Interviewer: The target is a Hint domain-containing protein from an unclassified Roseovarius.

Target sequence: MLNQKVGELKKKSVVGSNLPQPIEHQETQLAGLLSGTRVATPVGWSPVQTIGVGDEVLTFDCGLQEVTKVDLIRLWDGKGTCPSRFWPLEIPAKALGNRATTHVLPGQNLMIESDAAEALFGDPFTLIPAGATEGLRGVKRTPPEHAYFVVLLHFSQEQVVYSQSGALLFCPAFDDTPPELVTTQTTSYSALPMHEARYLAEHLGDQDSAACTYHPQGFGAAAVPA

Starting minibinder: MPPDDDDDDDRFDPNGRALMEEFRAALEAFESSPPGDNDEDNYRLFRRLQRLIIRLFAANPGSREVIELLAELAERFRRARRR

Predicted starting complex, target first:
């Protein structure tokens, strides 16, 4: 029933909207940009926690876009043992095309660039939930070393932003502007279902490894030795 | 040790300079494409530019020039869609 799902959504303020999984299990998946994540802005790589409503962020498909809403959610205060459900994924350098090791929550959607995605879907860029990669390519849950919170950046339309680590990070929409004012350029992203996202993640190494011999970034590329 | 021997020339390593030239060639091709003739071809060219920028960033992390190129690319694509 639509009314029941709306009621449950009100109770699940932290649930990532990007994961196509059974309702009860996916309602505990966490999303948001960890504090300290640096994203591309007109003034350089800015820590996500310093970004406010009205600030511009460089977006993947729409250039500079203004942030329309920011939510800050403390996930761990640094006391005692961090519950394992709050452990971020550690994504090693080069595991998903990222240049440097990055930490994201399992419910955070990532835009992945790959030859495999181009072969399968006709687009080298595909959005997947980060949790689909757990246990693959060295990706694992790692306890945080200190207190942290997450930042939810919102734009008038769904966007993907650039992080300094090379990860491409999905950000949700929040729009109180009339639709006719924002219809000139519309982006809509759909993350792959978990099983398709896992299939893609399992094959990233094959395509990227096959490309290593001709990869133009041999000195710093994720798939080539240093 | 001297501060920097070739600091002005080391903004991009040789791989980064080759990527920059490839990017500029692709950007010129994108700007020369007639708008509206083939939206799918324009989309694929834009995606190629995005792949080049991401790889250029990987070769030269933290470069403000890369951020400015990303901003310019996105703005030119937005204008090429006639909006």
């Amino acid at each position: 029933m639509l009314n029941q799902k709306v009621g449950e959504l009100k109770k699940k303020s932290v649930v990532g909207s990007n994961l196509p999984q059974p309702i009860e299990h996916q309602e505990t998946q966490l999303a948001g940009l960890l504090s300290g994540t640096r994203v591309a802005t007109p003034v350089g790589w800015s820590p996500v926690q310093t970004i406010g409503v009205g600030d511009e962020v460089l977006t993947f498909d729409c250039g500079l876009q203004e942030v329309t809403k920011v939510d800050l959610i403390r996930l761990w205060d640094g006391k005692g043992t961090c519950p394992s459900r709050f452990w971020p994924l550690e994504i090693p350098a080069k595991a998903l095309g990222n240049r440097a090791t990055t930490h994201v929550l399992p419910g955070q959607n990532l835009m992945i660039e790959s030859d495999a995605a181009e072969a399968l879907f006709g687009d080298p860029f595909t959005l997947i939930p980060a949790g689909a990669t757990e246990g693959l390519r060295g990706v694992k849950r790692t306890p945080p070393e200190h207190a942290y919170f997450v930042v939810l950046l919102h734009f008038s339309q769904e966007q993907v932003v650039y992080s300094q680590s090379g990860a491409l990070l999905f950000c949700p929409a929040f729009d109180d502007t009339p639709p006719e004012l924002v219809t000139t350029q519309t982006t809509s992203y759909s993350a792959l279902p978990m099983h398709e996202a896992r299939y893609l993640a399992e094959h990233l190494g094959d395509q990227d490894s096959a490309a290593c011999t001709y990869h133009p970034q041999g000195f710093g590329a994720a798939a080539v030795p240093a | 040790m001297p501060p920097d021997d070739d600091d002005d020339d080391d903004r991009f390593d040789p791989n980064g300079r080759a990527l920059m030239e490839e990017f500029r060639a692709a950007l010129e091709a994108f700007e020369s494409s007639p708008p509206g003739d083939n939206d799918e071809d324009n989309y694929r060219l834009f995606r190629r530019l995005q792949r080049l920028i991401i790889r250029l960033f990987a070769a030269n992390p933290g470069s403000r020039e890369v951020i400015e190129l990303l901003a310019e690319l996105a703005e030119r694509f937005r204008r090429a869609r006639r909006r």

Designer: All structures and binding effects here are computed rather than measured, with each outcome reflecting how a predicted interface scores.

Interviewer: What does Arg81→Lys in the binder's third helix do?

Designer: It scores about level with the starting design, which remains the baseline. Arg81 only grazes the target's Gln185, and lysine finds no lasting partner, so there seems to be little at stake.

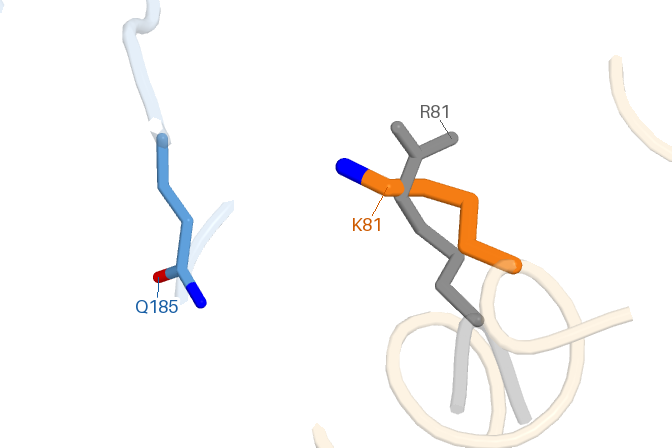
Arg81→Lys near target Gln185, with the old side chain in gray, the new one in orange and the target's residues in blue. These views use one predicted model apiece and draw its polar contacts as dashes; the text follows the consensus of the predictions, so the two can differ.

Interviewer: What about Ile54→Glu, in the binder's second helix?

Designer: It is predicted to impair binding, so isoleucine stays. Ile54 rests against the target's Phe125, whereas the glutamate design cannot be placed reliably. A charged group is probably unwelcome against that aromatic surface.

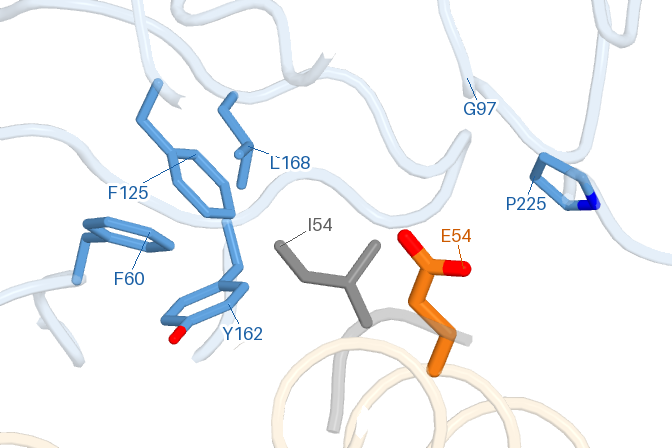
Ile54→Glu, with target residues including Phe60, Phe125, Tyr162 and Leu168.

Interviewer: And Arg81→His, back in the third helix?

Designer: The score hardly moves, and the baseline stands. Histidine gives up the faint touch on target Gln185. The binder shifts, bringing its Ile54 against target Phe60 and its Phe57 against target Gly166, but with no net benefit.

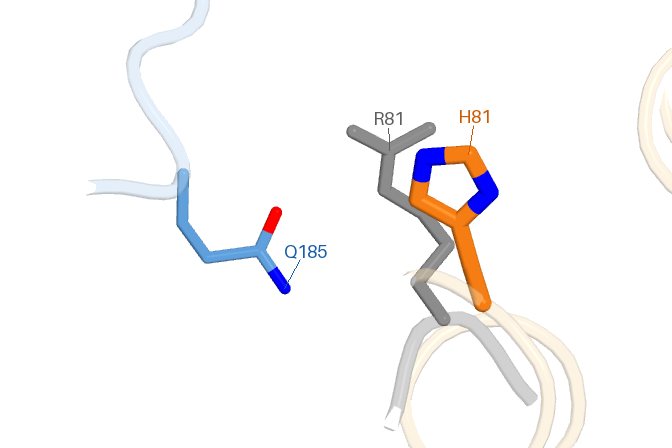
Arg81→His beside the target's Gln185.

Interviewer: How does Ile54→Leu fare?

Designer: It is superior by the score and becomes the baseline. Leucine keeps the contact with target Phe125 and also reaches Tyr162 and Leu168, suggesting that its different branching suits this hydrophobic patch. As the pose adjusts, binder Arg55 gains a salt bridge to target Asp115, and binder Phe57 meets target Arg99 and Gly166. The binder's Leu70 loses touch with target Leu58.

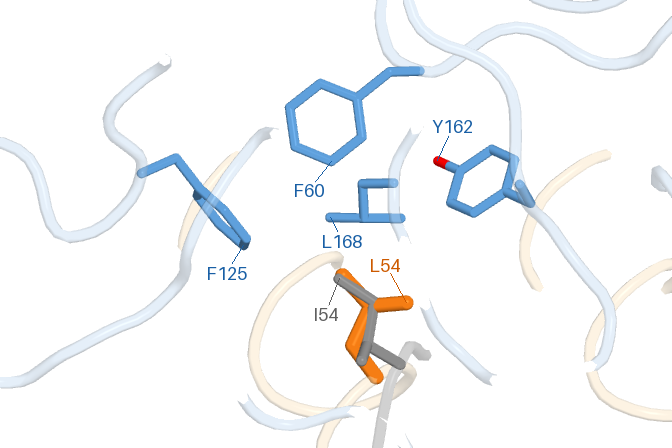
Ile54→Leu among the target's Phe60, Phe125, Tyr162 and Leu168.

Interviewer: With Leu54 in place, what comes of Ala58→Asp in the second helix?

Designer: Predicted binding is essentially unchanged, so alanine stays. Its backbone hydrogen-bonds to target Lys94. Aspartate, in a different pose, makes a hydrogen bond to target Trp45 and a salt bridge to target Arg99. These attractive contacts do not explain the lack of gain.

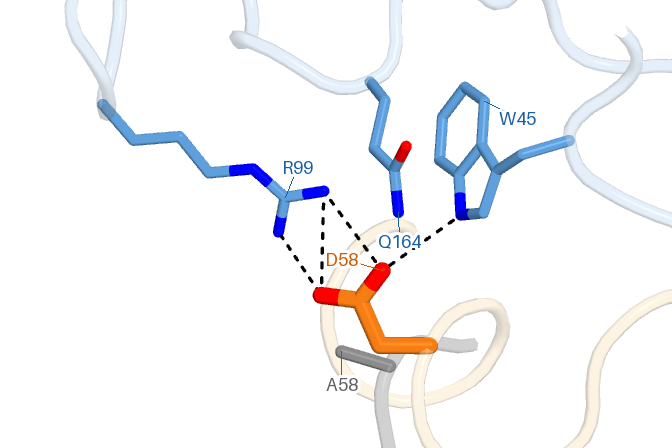
Ala58→Asp with target Trp45, Arg99 and Gln164, the old binder superimposed on the new pose.

Interviewer: What happens with Arg55→Tyr, on the same helix?

Designer: That design is far inferior by the score and is set aside. Arg55 forms salt bridges with the target's Glu113 and Asp115, while the tyrosine design has no dependable pose. A bulky neutral ring is presumably a poor substitute for a positive charge beside these acids.

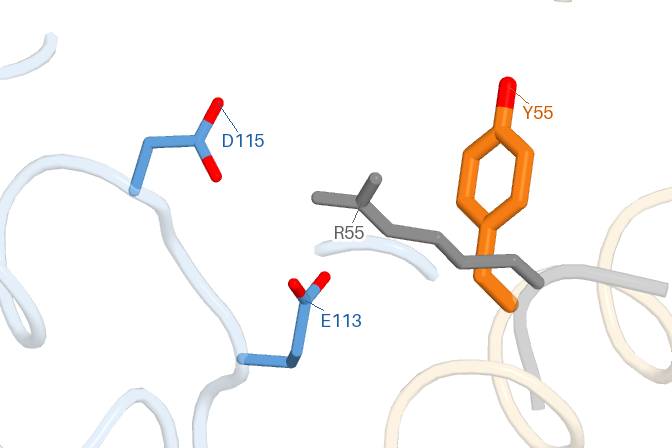
Arg55→Tyr overlaid on the baseline pose, with target Glu113 and Asp115.

Interviewer: And Arg64→Lys in the binder's third helix?

Designer: It roughly ties with the baseline and is not adopted. Arginine donates a hydrogen bond to the backbone of target Pro42, and lysine holds no consistent contact. That bond apparently contributes little.

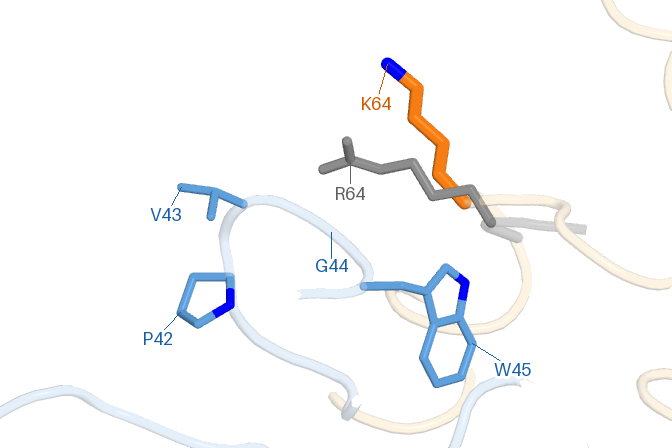
Arg64→Lys near the target's Pro42, Val43, Gly44 and Trp45.

Interviewer: What does Leu54→Ala do?

Designer: This replacement is predicted to impair binding, so leucine remains. Leucine lies against target Phe125, Tyr162 and Leu168, but with alanine the binder's placement becomes uncertain. Together with the glutamate result, this suggests the position needs both nonpolar character and enough bulk to reach the patch.

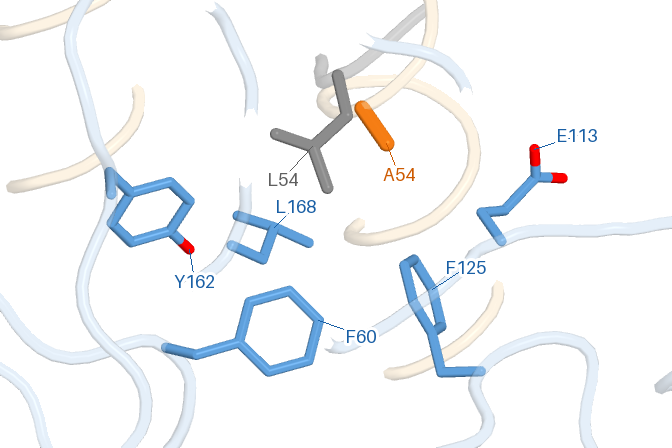
Leu54→Ala with target Phe60, Glu113, Phe125, Tyr162 and Leu168.

Interviewer: How about Arg55→Glu?

Designer: It is predicted to impair binding severely, and the baseline holds. Arginine's salt bridges to target Glu113 and Asp115 give way to a complex with no trustworthy arrangement. Reversing the charge would put an acid beside other acids, so repulsion is a likely contributor.

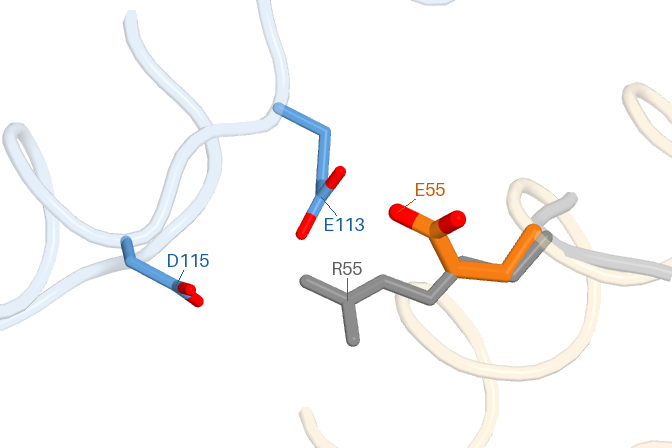
Arg55→Glu superimposed on the baseline pose, beside target Glu113 and Asp115.

Interviewer: What is the effect of Ala74→Arg in the binder's third helix?

Designer: By the score it is far inferior, so alanine is retained. Ala74 just brushes target Gly63, and the arginine design yields no convincing pose. A light contact need not mean spare room: the target loop may sit too close for a long, charged side chain.

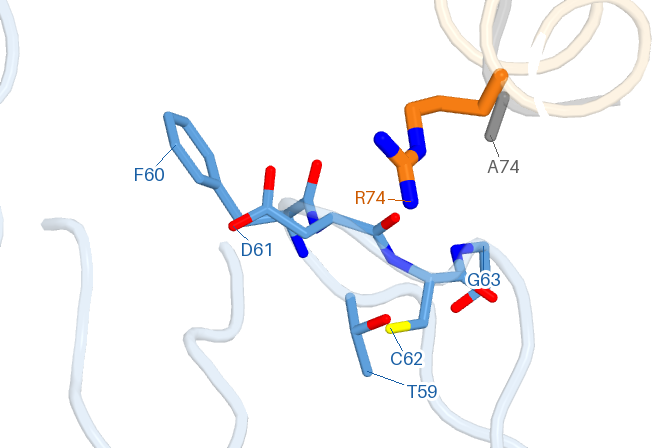
Ala74→Arg overlaid on the baseline pose, with target residues Thr59 through Gly63.

Interviewer: And Arg55→His?

Designer: It is inferior by the score and is dropped. In place of arginine's salt bridges, histidine only skims target Glu113. The pose shifts, with binder Leu70 regaining target Leu58 and binder Arg47 leaving target Phe60. Histidine is shorter and mostly neutral, so this result, like those for tyrosine and glutamate, points to a preference for a long, positive side chain.

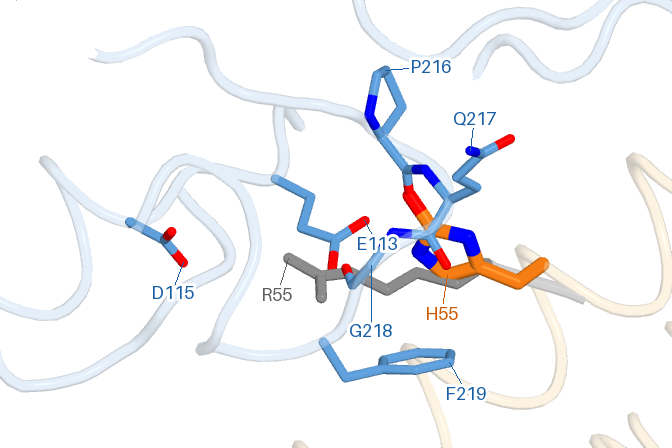
Arg55→His, with target residues including Glu113 and Asp115.

Interviewer: Where does Ile67→Thr, in the third helix, come out?

Designer: It is predicted to impair binding, so isoleucine stays. Ile67 nestles against target Ala40, Gly44 and Trp45, while threonine scarcely reaches target Thr41. The binder moves: its Leu70 picks up target Leu58, but its Arg55 loses both salt bridges and its Arg47 loses target Phe60. The smaller, more polar side chain probably anchors this helix less well.

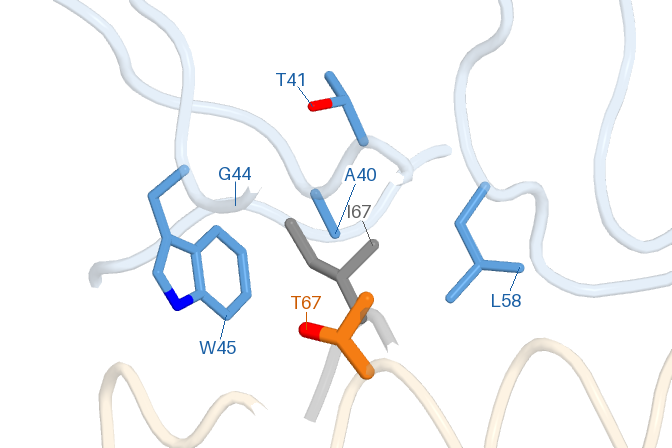
Ile67→Thr among target Ala40, Thr41, Gly44, Trp45 and Leu58.

Interviewer: What about Leu70→Ala, one turn along?

Designer: That design is far superior by the score and becomes the baseline. Leucine leans on target Tyr162, whereas alanine sits against target Leu58. In the shifted pose, the binder's Ile53 and Phe57 take over the packing on Tyr162, and its Arg64 meets target Val43. Removing bulk may let the helices settle more snugly.

Some contacts are lost: binder Arg47 with target Phe60, binder Phe57 with target Arg99, and the salt bridge from binder Arg55 to target Asp115.

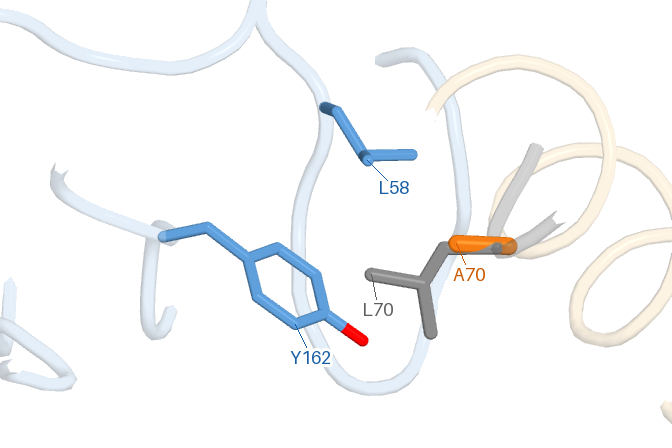
Leu70→Ala with the target's Leu58 and Tyr162.

Interviewer: On that baseline, what does Tyr43→Phe in the second helix do?

Designer: It makes no appreciable difference to the score, and tyrosine stays. Tyrosine hydrogen-bonds to target Asp123, while phenylalanine, lacking the hydroxyl, simply rests against it. The hydrogen bond appears dispensable.

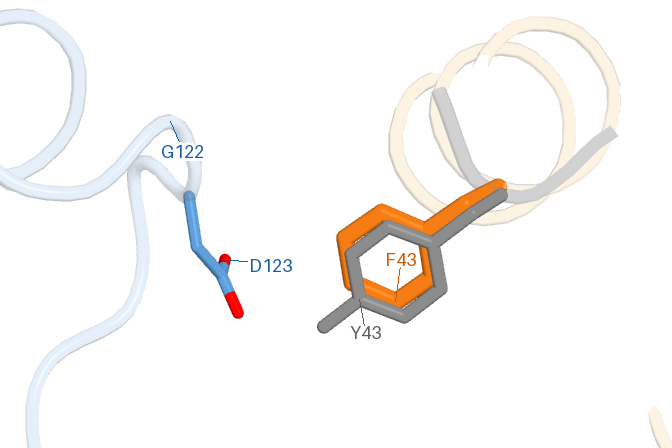
Tyr43→Phe beside target Gly122 and Asp123.

Interviewer: And Arg78→Glu in the binder's third helix?

Designer: Predicted binding stays about the same, and the replacement is not kept. Neither side chain engages the target consistently, which may be why charge reversal is tolerated here.

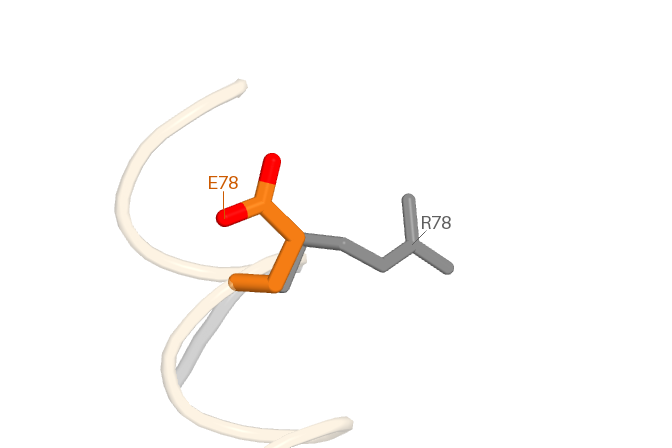
Arg78→Glu, with no target residue near enough to draw.

Interviewer: How does Asp7→Glu, in a binder loop, compare?

Designer: It scores on a par with the baseline, which stands. Neither acid has a stable partner on the target, so the extra length probably matters little.

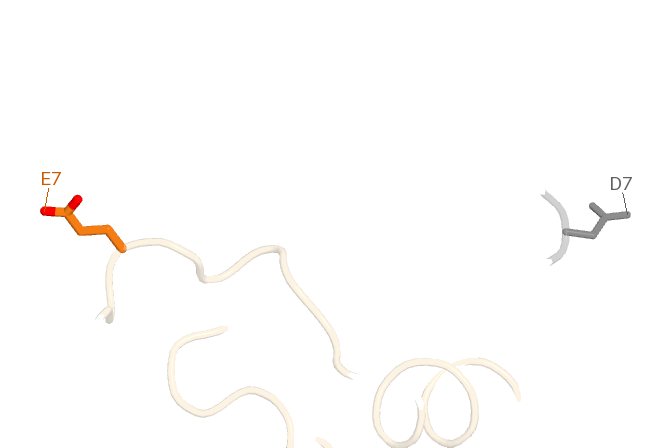
Asp7→Glu, with the old binder superimposed on the new pose and no target residue close enough to show.

Interviewer: Which design is best overall?

Designer: The one carrying Ile54→Leu and Leu70→Ala. It is far superior to the start by the score, and its interface is predicted with confidence.

Its sequence: MPPDDDDDDDRFDPNGRALMEEFRAALEAFESSPPGDNDEDNYRLFRRLQRLILRLFAANPGSREVIELAAELAERFRRARRR

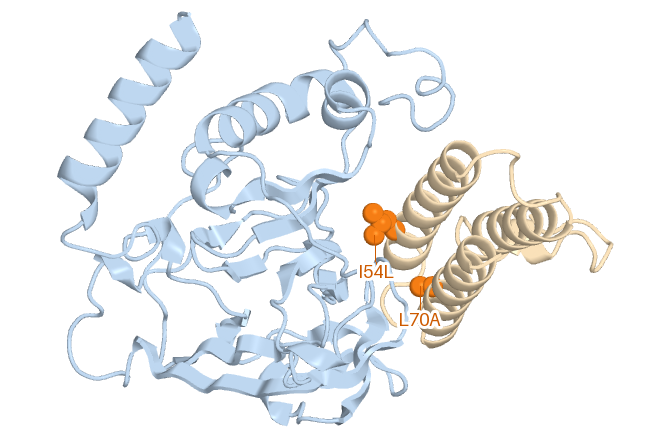
The final complex, with the target in pale blue, the binder in pale orange and the side chains changed from the start as orange spheres.

Interviewer: So what does this target want from a binder?

Designer: The predictions favor a closely fitted hydrophobic center on the binder's second and third helices. Leucine is the best residue tried at binder position 54, facing target Phe125, Tyr162 and Leu168. Isoleucine suits position 67, against target Ala40, Gly44 and Leu58. Small side chains are favored at 70 and 74, where alanines meet target Leu58 and Cys62. Binder Ile53 and Phe57 add packing on target Tyr162, though neither is varied.

Around that center, the models pair positive charges with the target's acids. Binder Arg47 bridges to target Asp61 and Asp123, and binder Arg51 to target Glu113, Asp115 and Glu118, while binder Gln50 hydrogen-bonds to target Asp61 and the Phe60 backbone. Their importance is inferred from contacts alone. Arginine is also favored at 55, although those comparisons precede Leu70→Ala and it is not among the final design's main contacts.

The predictions argue against glutamate or alanine at binder position 54, tyrosine, glutamate or histidine at 55, threonine at 67, leucine's bulk at 70 and arginine at 74. They are largely indifferent to the replacements tried at 7, 43, 58, 64, 78 and 81.